# Side-chain changes in a minibinder against an ArsR-type protein

A phenylalanine in a loop stands out from the mostly helical, hydrophobic site on this target, an HTH arsR-type domain-containing protein from Micrococcales.

Target sequence: MLREAFESTRDLFVAFGDRHRQDIVLVLADGADLTVREVAERIGLSRPATSHHLRILREAGLLGERREGRRTYYHPTFGAAFDLLTGLLRAVEETQGRPE

Starting 68-residue minibinder: DEEEEREFILKFLIEIIGPVIRFLKIFAKAMKKNDDEKAKKFKKLEKKWKKLVKELEEELEEIEEEDQ

In silico complex, binder last:
């Protein structure tokens, strides 16, 4: 139970543990949906490197995308992270929440 | 082995608690602009994690206090 919850959350931290990916999430969380070019400009990386990070974040469930015309815009989605952290909290509470 | 696994996970959780709290604070603040209901959920989760942090720090302090 606890180890399984921890291992699931560990994948989230691996995906979010990269400095550039943290910066990407923070930039997108500021409220604007951004293209790859706009993200790359904000974080100071090449567009290919930025696109790679965006893919990793999207596959981890931390970003969503929408198309508008011929451009793809990215936005934060935190539902999966919320569920994993909630699950980890419950698992830890089950081991610690049994006082006496 | 089971005791060692629990101790390893507990120590690792204590090391990541700071990042977890930071995640939740950032996410709650960011979501408040776009989705207030989710921001409230993240803030509530942050409070629960802060309570857990305090309990874990007390437990670890007791473990690390050897009578030597």
């Amino acid at each position: 139970m606890l180890r399984e919850a921890f291992e699931s959350t560990r994948d989230l931290f691996v995906a979010f543990g990269d400095r550039h990916r943290q910066d990407i999430v923070l930039v997108l969380a500021d409220g604007a949906d951004l293209t790859v070019r706009e993200v790359a400009e904000r974080i100071g990386l090449s567009r290919p490197a930025t696109s790679h990070h965006l893919r990793i974040l999207r596959e981890a469930g931390l970003l969503g995308e929408r198309r508008e015309g011929r451009r793809t815009y990215y936005h934060p989605t935190f539902g999966a992270a919320f569920d994993l952290l909630t699950g980890l909290l419950r698992a830890v509470e089950e081991t610690q929440g049994r006082p006496e | 082995d089971e005791e060692e696994e629990r101790e390893f996970i507990l120590k690792f959780l204590i090391e990541i608690i700071g990042p977890v709290i930071r995640f939740l604070k950032i996410f709650a603040k960011a979501m408040k602009k776009n989705d207030d209901e989710k921001a409230k959920k993240f803030k509530k989760l942050e409070k629960k994690w802060k309570k857990l942090v305090k309990e874990l720090e007390e437990e670890l302090e007791e473990i690390e206090e050897e009578d030597q």

All structures and binding outcomes came from computed predictions of each variant's interface, and none was measured.

The loop phenylalanine, target F78, initially met F27 and M31 from the binder's first helix and F42 from its second. Each round altered the parent sequence, meaning the best design up to that point.

## The helical face and the loop

Round 1 flagged F12W as probably neutral for predicted affinity. In the binder's first helix, tryptophan lay against target F6 just as phenylalanine had. The larger ring found no additional partner, and the parent sequence was kept.

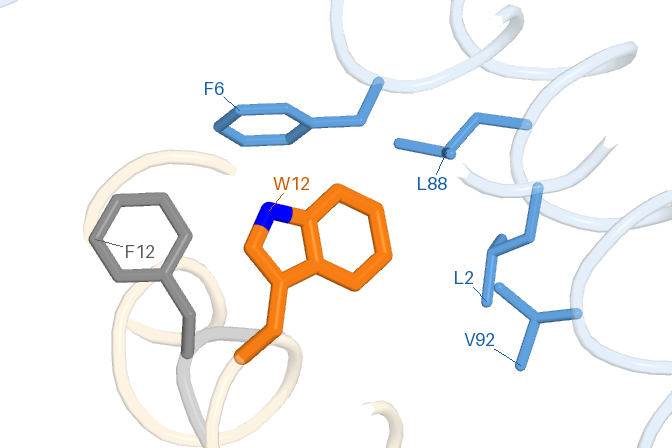
F12W with target L2, F6, L88 and V92, showing the old side chain in gray, the new one in orange and target residues in blue. Throughout, dashed lines are the polar contacts of just the one model drawn; the text counts only contacts that most of the models share.

Under I26R/F27D in round 2, predicted affinity moved downward. In the parent's first helix, I26 had touched target L26, while F27 had met target F16, V25 and F78. The variant could not be placed reliably, so its contacts were unknown. Charged groups plausibly suited this nonpolar patch poorly, though the changes were not tested separately.

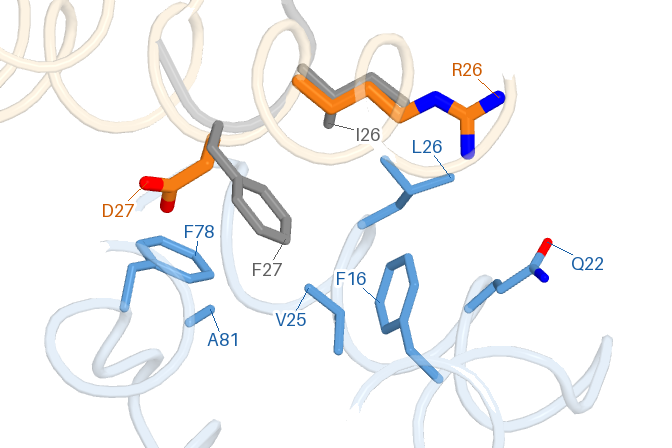
I26R/F27D laid onto the earlier design's pose, with target F16, Q22, V25, L26, F78 and A81.

Swapped into the parent sequence in round 3, W49F boosted modelled binding. This second-helix tryptophan had contacted target L88 and L89, and phenylalanine kept both while adding target L85. The smaller ring may have fitted better among the leucines. Although binder E5 lost its salt bridge to target R3, W49F was carried forward.

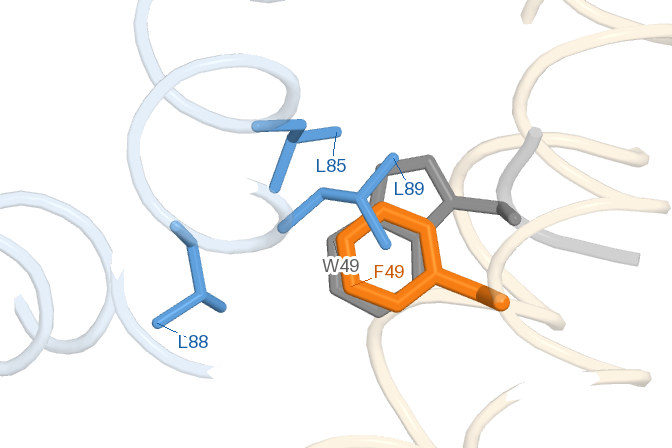
W49F with target L85, L88 and L89.

When F27Y/M31P entered the binder in round 4, predicted affinity fell sharply. Both original residues had rested against target F78, and the variant yielded no dependable binding geometry. Proline could have distorted the first helix, and the tyrosine hydroxyl could have been costly to bury, but their effects could not be told apart.

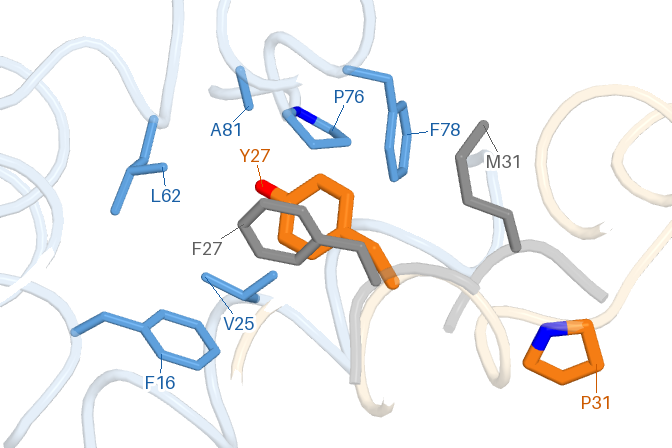
F27Y/M31P with target F16, V25, L62, P76, F78 and A81.

## Along the binder's first helix

Round 5 flagged R6L for a predicted loss of affinity. In the parent sequence, binder R6 formed a hydrogen bond with target Q96. Leucine, whose side chain cannot form such bonds, only grazed target T95, and binder F49 also lost contact with target L88. This polar end of the site appeared better served by arginine, which was retained.

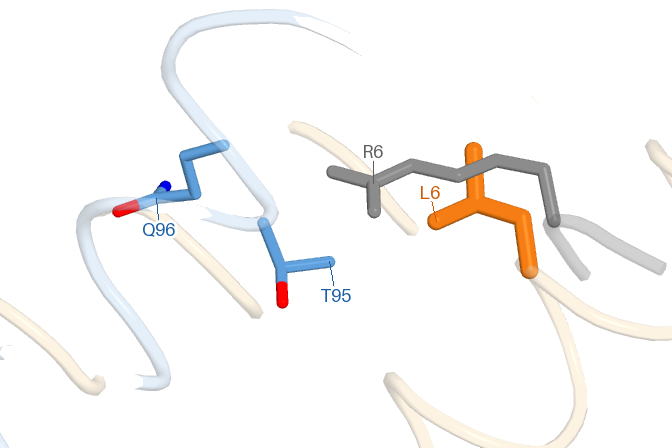
R6L with target T95 and Q96.

Under I16L/K38Q in round 6, computed affinity moved upward. Binder I16 had touched only target F6, whereas leucine also reached target F13 and L88. In the second helix, K38 had lacked a stable partner, and glutamine just brushed target F82. The wider hydrophobic contact offered a plausible explanation, but neither change was isolated. Both joined the parent sequence.

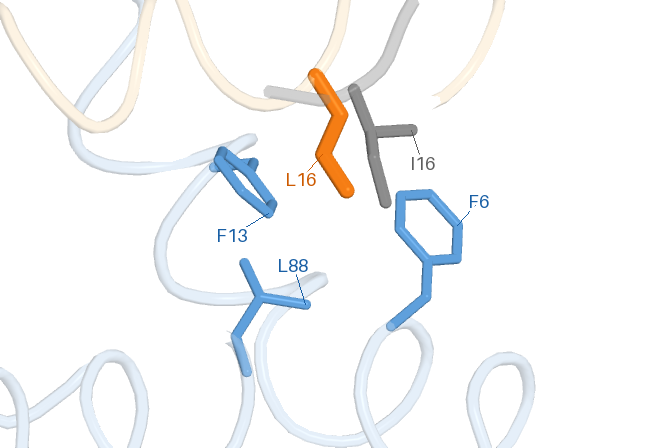
I16L with target F6, F13 and L88.

Introduced in round 7, F27L did not appreciably alter predicted binding. Binder F27 had contacted target F16, L62, F78 and A81, of which leucine kept only F78, and binder L16 lost target F13. Possibly in compensation, binder F23 gained target L85 and binder N34 formed a hydrogen bond to the backbone of target D30. The parent sequence kept F27.

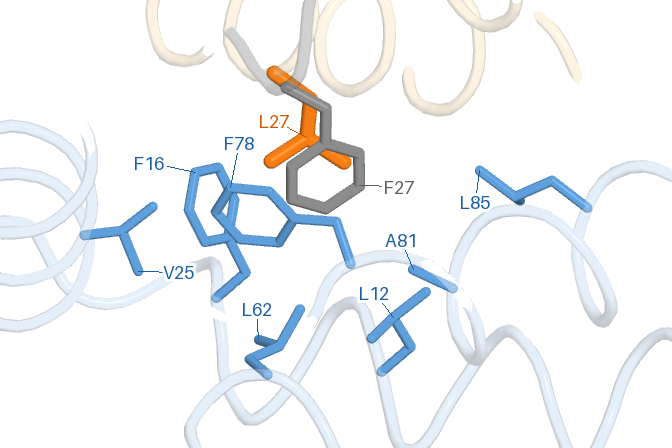
F27L with target L12, F16, V25, L62, F78, A81 and L85.

## The rim and the central aromatic patch

When E15S/E59D was put into the binder in round 8, predicted affinity held. Neither glutamate nor serine at first-helix position 15 engaged the target consistently. In the second helix, the shorter aspartate gave up a marginal contact with target Q96, which binder L13 now touched. Both changed positions seemed peripheral, and the pair was not adopted.

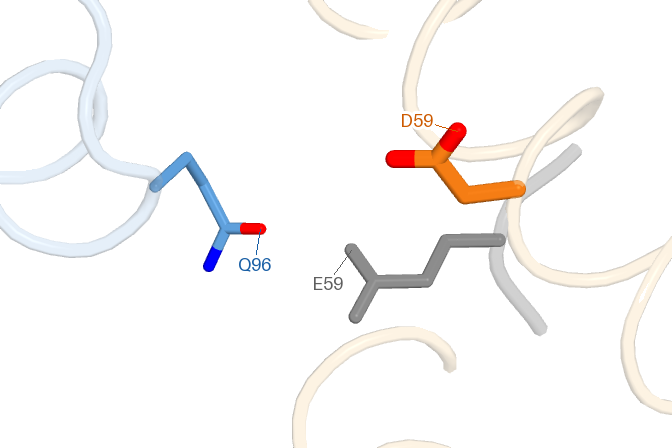
E59D with target Q96.

Round 9 flagged F23I/L56T as a predicted affinity loss. Binder F23, in the first helix, had covered target F13, F16 and G17, while isoleucine met target L12 and F16. In the second helix, threonine kept only a trace of L56's contact with target Q96. Binder R6 also lost its hydrogen bond to that glutamine, although binder F27 gained target V25. Either change could have been responsible.

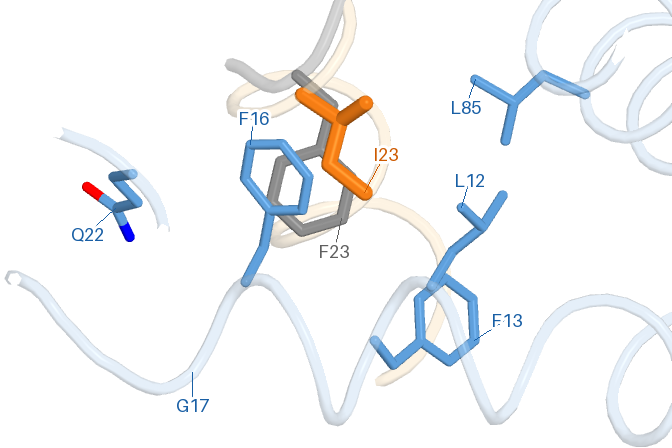
F23I with target L12, F13, F16, G17, Q22 and L85.

Under N34I/K41Q in round 10, modelled affinity rose. At the end of the binder's first helix, N34 had scarcely reached target A29, whereas isoleucine settled against target A29 and P76. Second-helix position 41 contacted target F82 before and after. A nonpolar side chain may have better matched the alanine and proline, but the gain was shown only for the pair, which was carried forward.

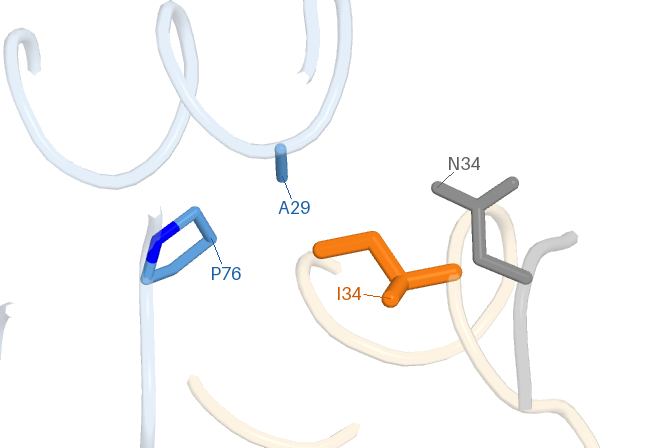
N34I with target A29 and P76.

Swapped into the parent sequence in round 11, P19T strengthened predicted binding. Neither residue made a lasting contact with the target, so the contacts did not explain the result. Proline lacks the backbone amide hydrogen needed in mid-helix, and replacing it may have steadied the binder's first helix. The change was kept, despite a lost contact between binder L45 and target T86.

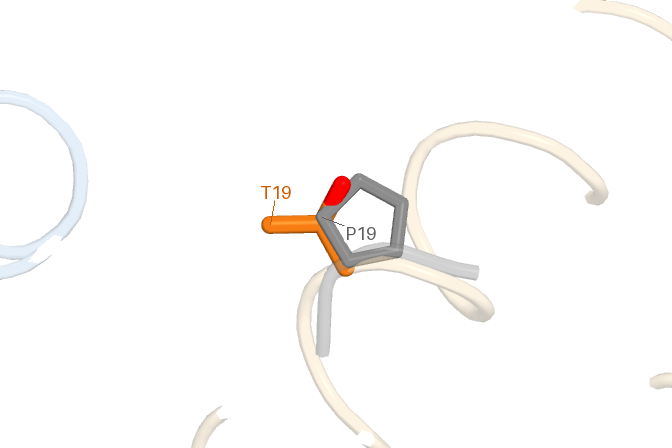
P19T, with no target residue close enough to be drawn.

When L13A/E59D entered the binder in round 12, predicted affinity fell. First-helix L13 had bridged target L2 and V92, and alanine reached neither, while position 59 stayed in glancing contact with target Q96. Binder R6, F12 and L16 lost their respective contacts with target Q96, F6 and L88, although binder L45 regained target T86. The pattern suggested a loosening of this end of the helix, but L13A was not tested alone.

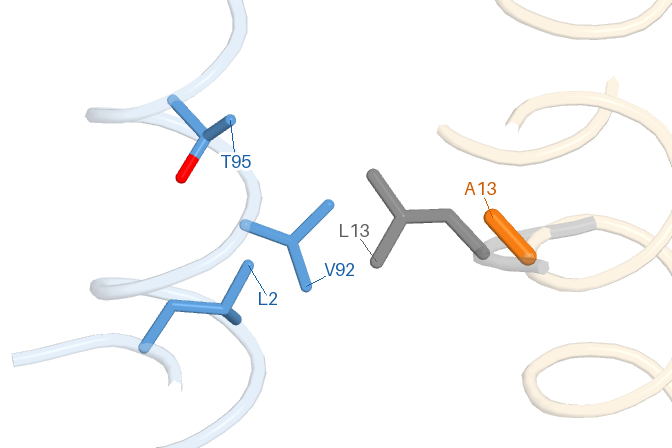
L13A with target L2, V92 and T95.

Round 13 flagged F23M/Q41L for lower computed affinity. Methionine at binder position 23 preserved contact with target F13 and F16 but exchanged target G17 for L12. Leucine at position 41 met target F82 as glutamine had, and binder K33 gained a packing contact with target D30. A flexible chain may have replaced the flat ring imperfectly, though Q41L could also have contributed.

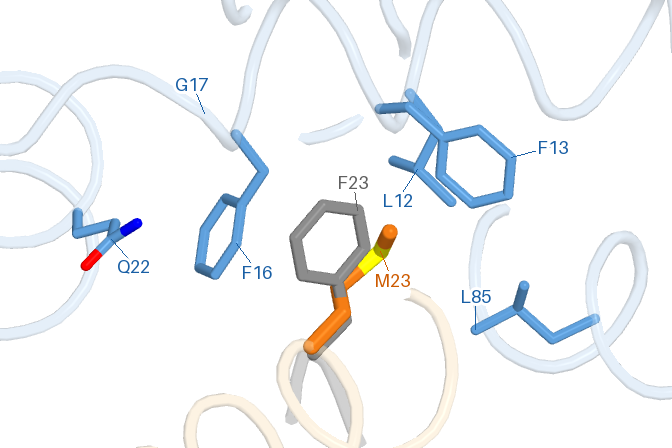
F23M with target L12, F13, F16, G17, Q22 and L85.

## Along the binder's second helix

Under E55N/E59D in round 14, predicted affinity stayed about level. Binder position 55 had no persistent target partner in either form, and position 59 still only skimmed target Q96. Removing one charge and shortening another side chain apparently mattered little at these outlying positions, and the parent sequence stood.

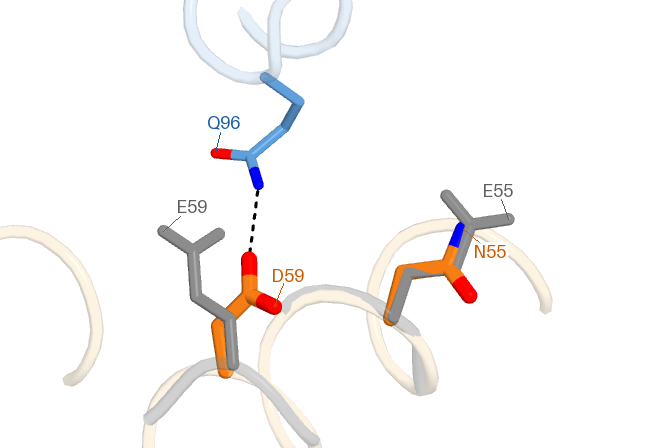
E55N/E59D with target Q96.

Placed in the parent sequence in round 15, L45Y severely impaired modelled binding. Binder L45 had sat against target F82 and L85. Tyrosine kept the former, lost the latter and contacted target T86, forming a hydrogen bond with it. The ring was probably too large for the space leucine had filled, and the new bond did not appear to repay the lost hydrophobic fit.

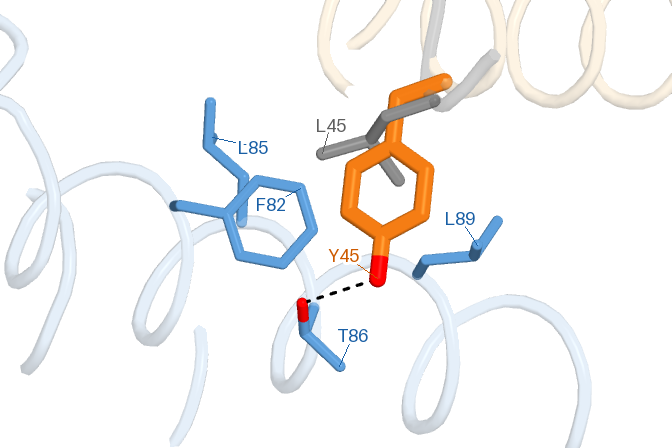
L45Y with target F82, L85, T86 and L89.

## The surface around target F16

When F12V/I26K was introduced in round 16, predicted affinity dropped steeply. Valine at binder position 12 no longer reached target F6. Binder I26 had lain against target F16, Q22 and L26, whereas lysine offered only a hydrogen bond to target Q22. Binder F23, K29 and A30 also lost target G17, L26 and F78, respectively. Reduced nonpolar contact along the first helix was a likely cause, with each change's share unresolved.

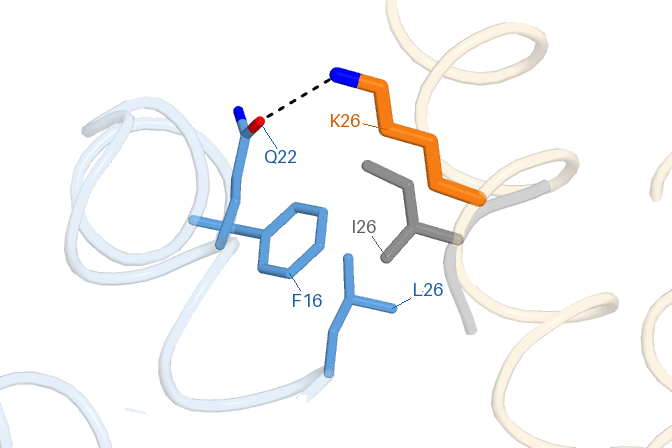
I26K with target F16, Q22 and L26.

Round 17 flagged L24I/I26A for a large predicted loss of affinity. Binder position 24 still touched target L85, but alanine at position 26 kept none of isoleucine's contacts. Binder K29, I34 and L52 also parted from target L26, P76 and E93, respectively. A gap left by alanine was consistent with the result, although isoleucine's different branching at position 24 could have mattered too.

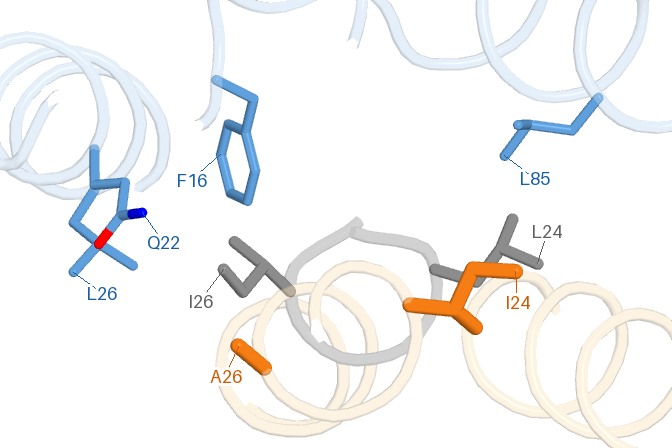
L24I/I26A with target F16, Q22, L26 and L85.

Under F23I alone in round 18, computed affinity declined. Isoleucine retained target F13 and F16 but lost target G17. This showed that the change was unfavorable even without L56T, its companion in round 9. Together with round 13, it suggested that a flat ring covered the surface beside the glycine better than an aliphatic chain did.

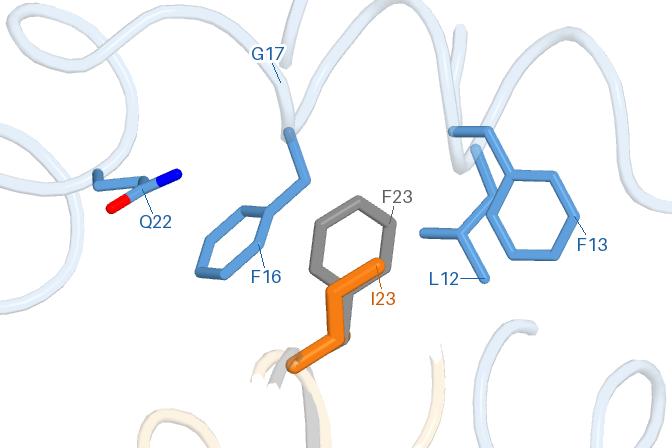
F23I with target L12, F13, F16, G17 and Q22.

## The complete interface

The best design overall was the parent sequence established in round 11. It carried I16L/P19T/N34I/K38Q/K41Q/W49F, had a confidently modelled interface and was predicted to bind far better than the starting design.

Final sequence: DEEEEREFILKFLIELIGTVIRFLKIFAKAMKKIDDEQAKQFKKLEKKFKKLVKELEEELEEIEEEDQ

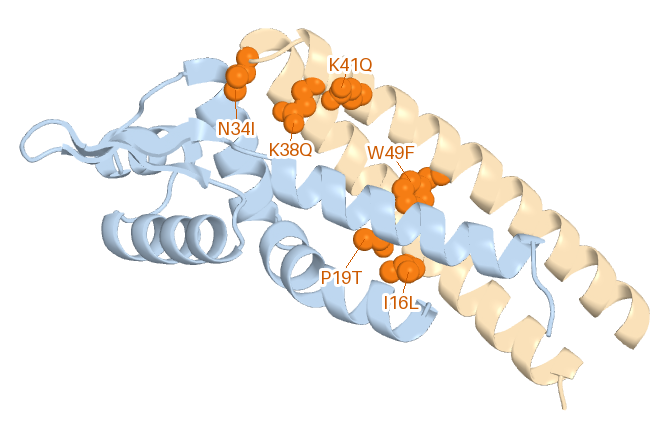
The final complex, with the target in pale blue, the binder in pale orange and side chains that differ from the start as orange spheres.

The predictions favored a continuous hydrophobic face across both binder helices. In the first, they preferred an aromatic ring at position 23, against target F13, F16 and G17. They also favored designs keeping isoleucine at 26, against target F16, Q22 and L26, and leucine at 13, against target L2 and V92, although those positions were changed only in pairs. Position 27 accepted phenylalanine or leucine beside target F78, and position 12 accepted phenylalanine or tryptophan beside target F6. Leucine at 16 and isoleucine at 34 extended this face, each as part of a favorable pair.

In the second helix, fit appeared to matter more than bulk. Along target F82, L85 and L89, leucine was preferred to tyrosine at binder position 45, and phenylalanine to tryptophan at 49. Polar contacts lay at the ends of the site, where arginine was favored at binder position 6 for target Q96 and binder K33 formed a salt bridge with target D30. Binder positions 15, 55 and 59 tolerated the polar replacements tried.

The predictions disfavored designs with proline inside the first helix, charges at positions 26 or 27, much smaller side chains at 12, 13 or 26, or a hydrogen bond gained at the expense of hydrophobic packing.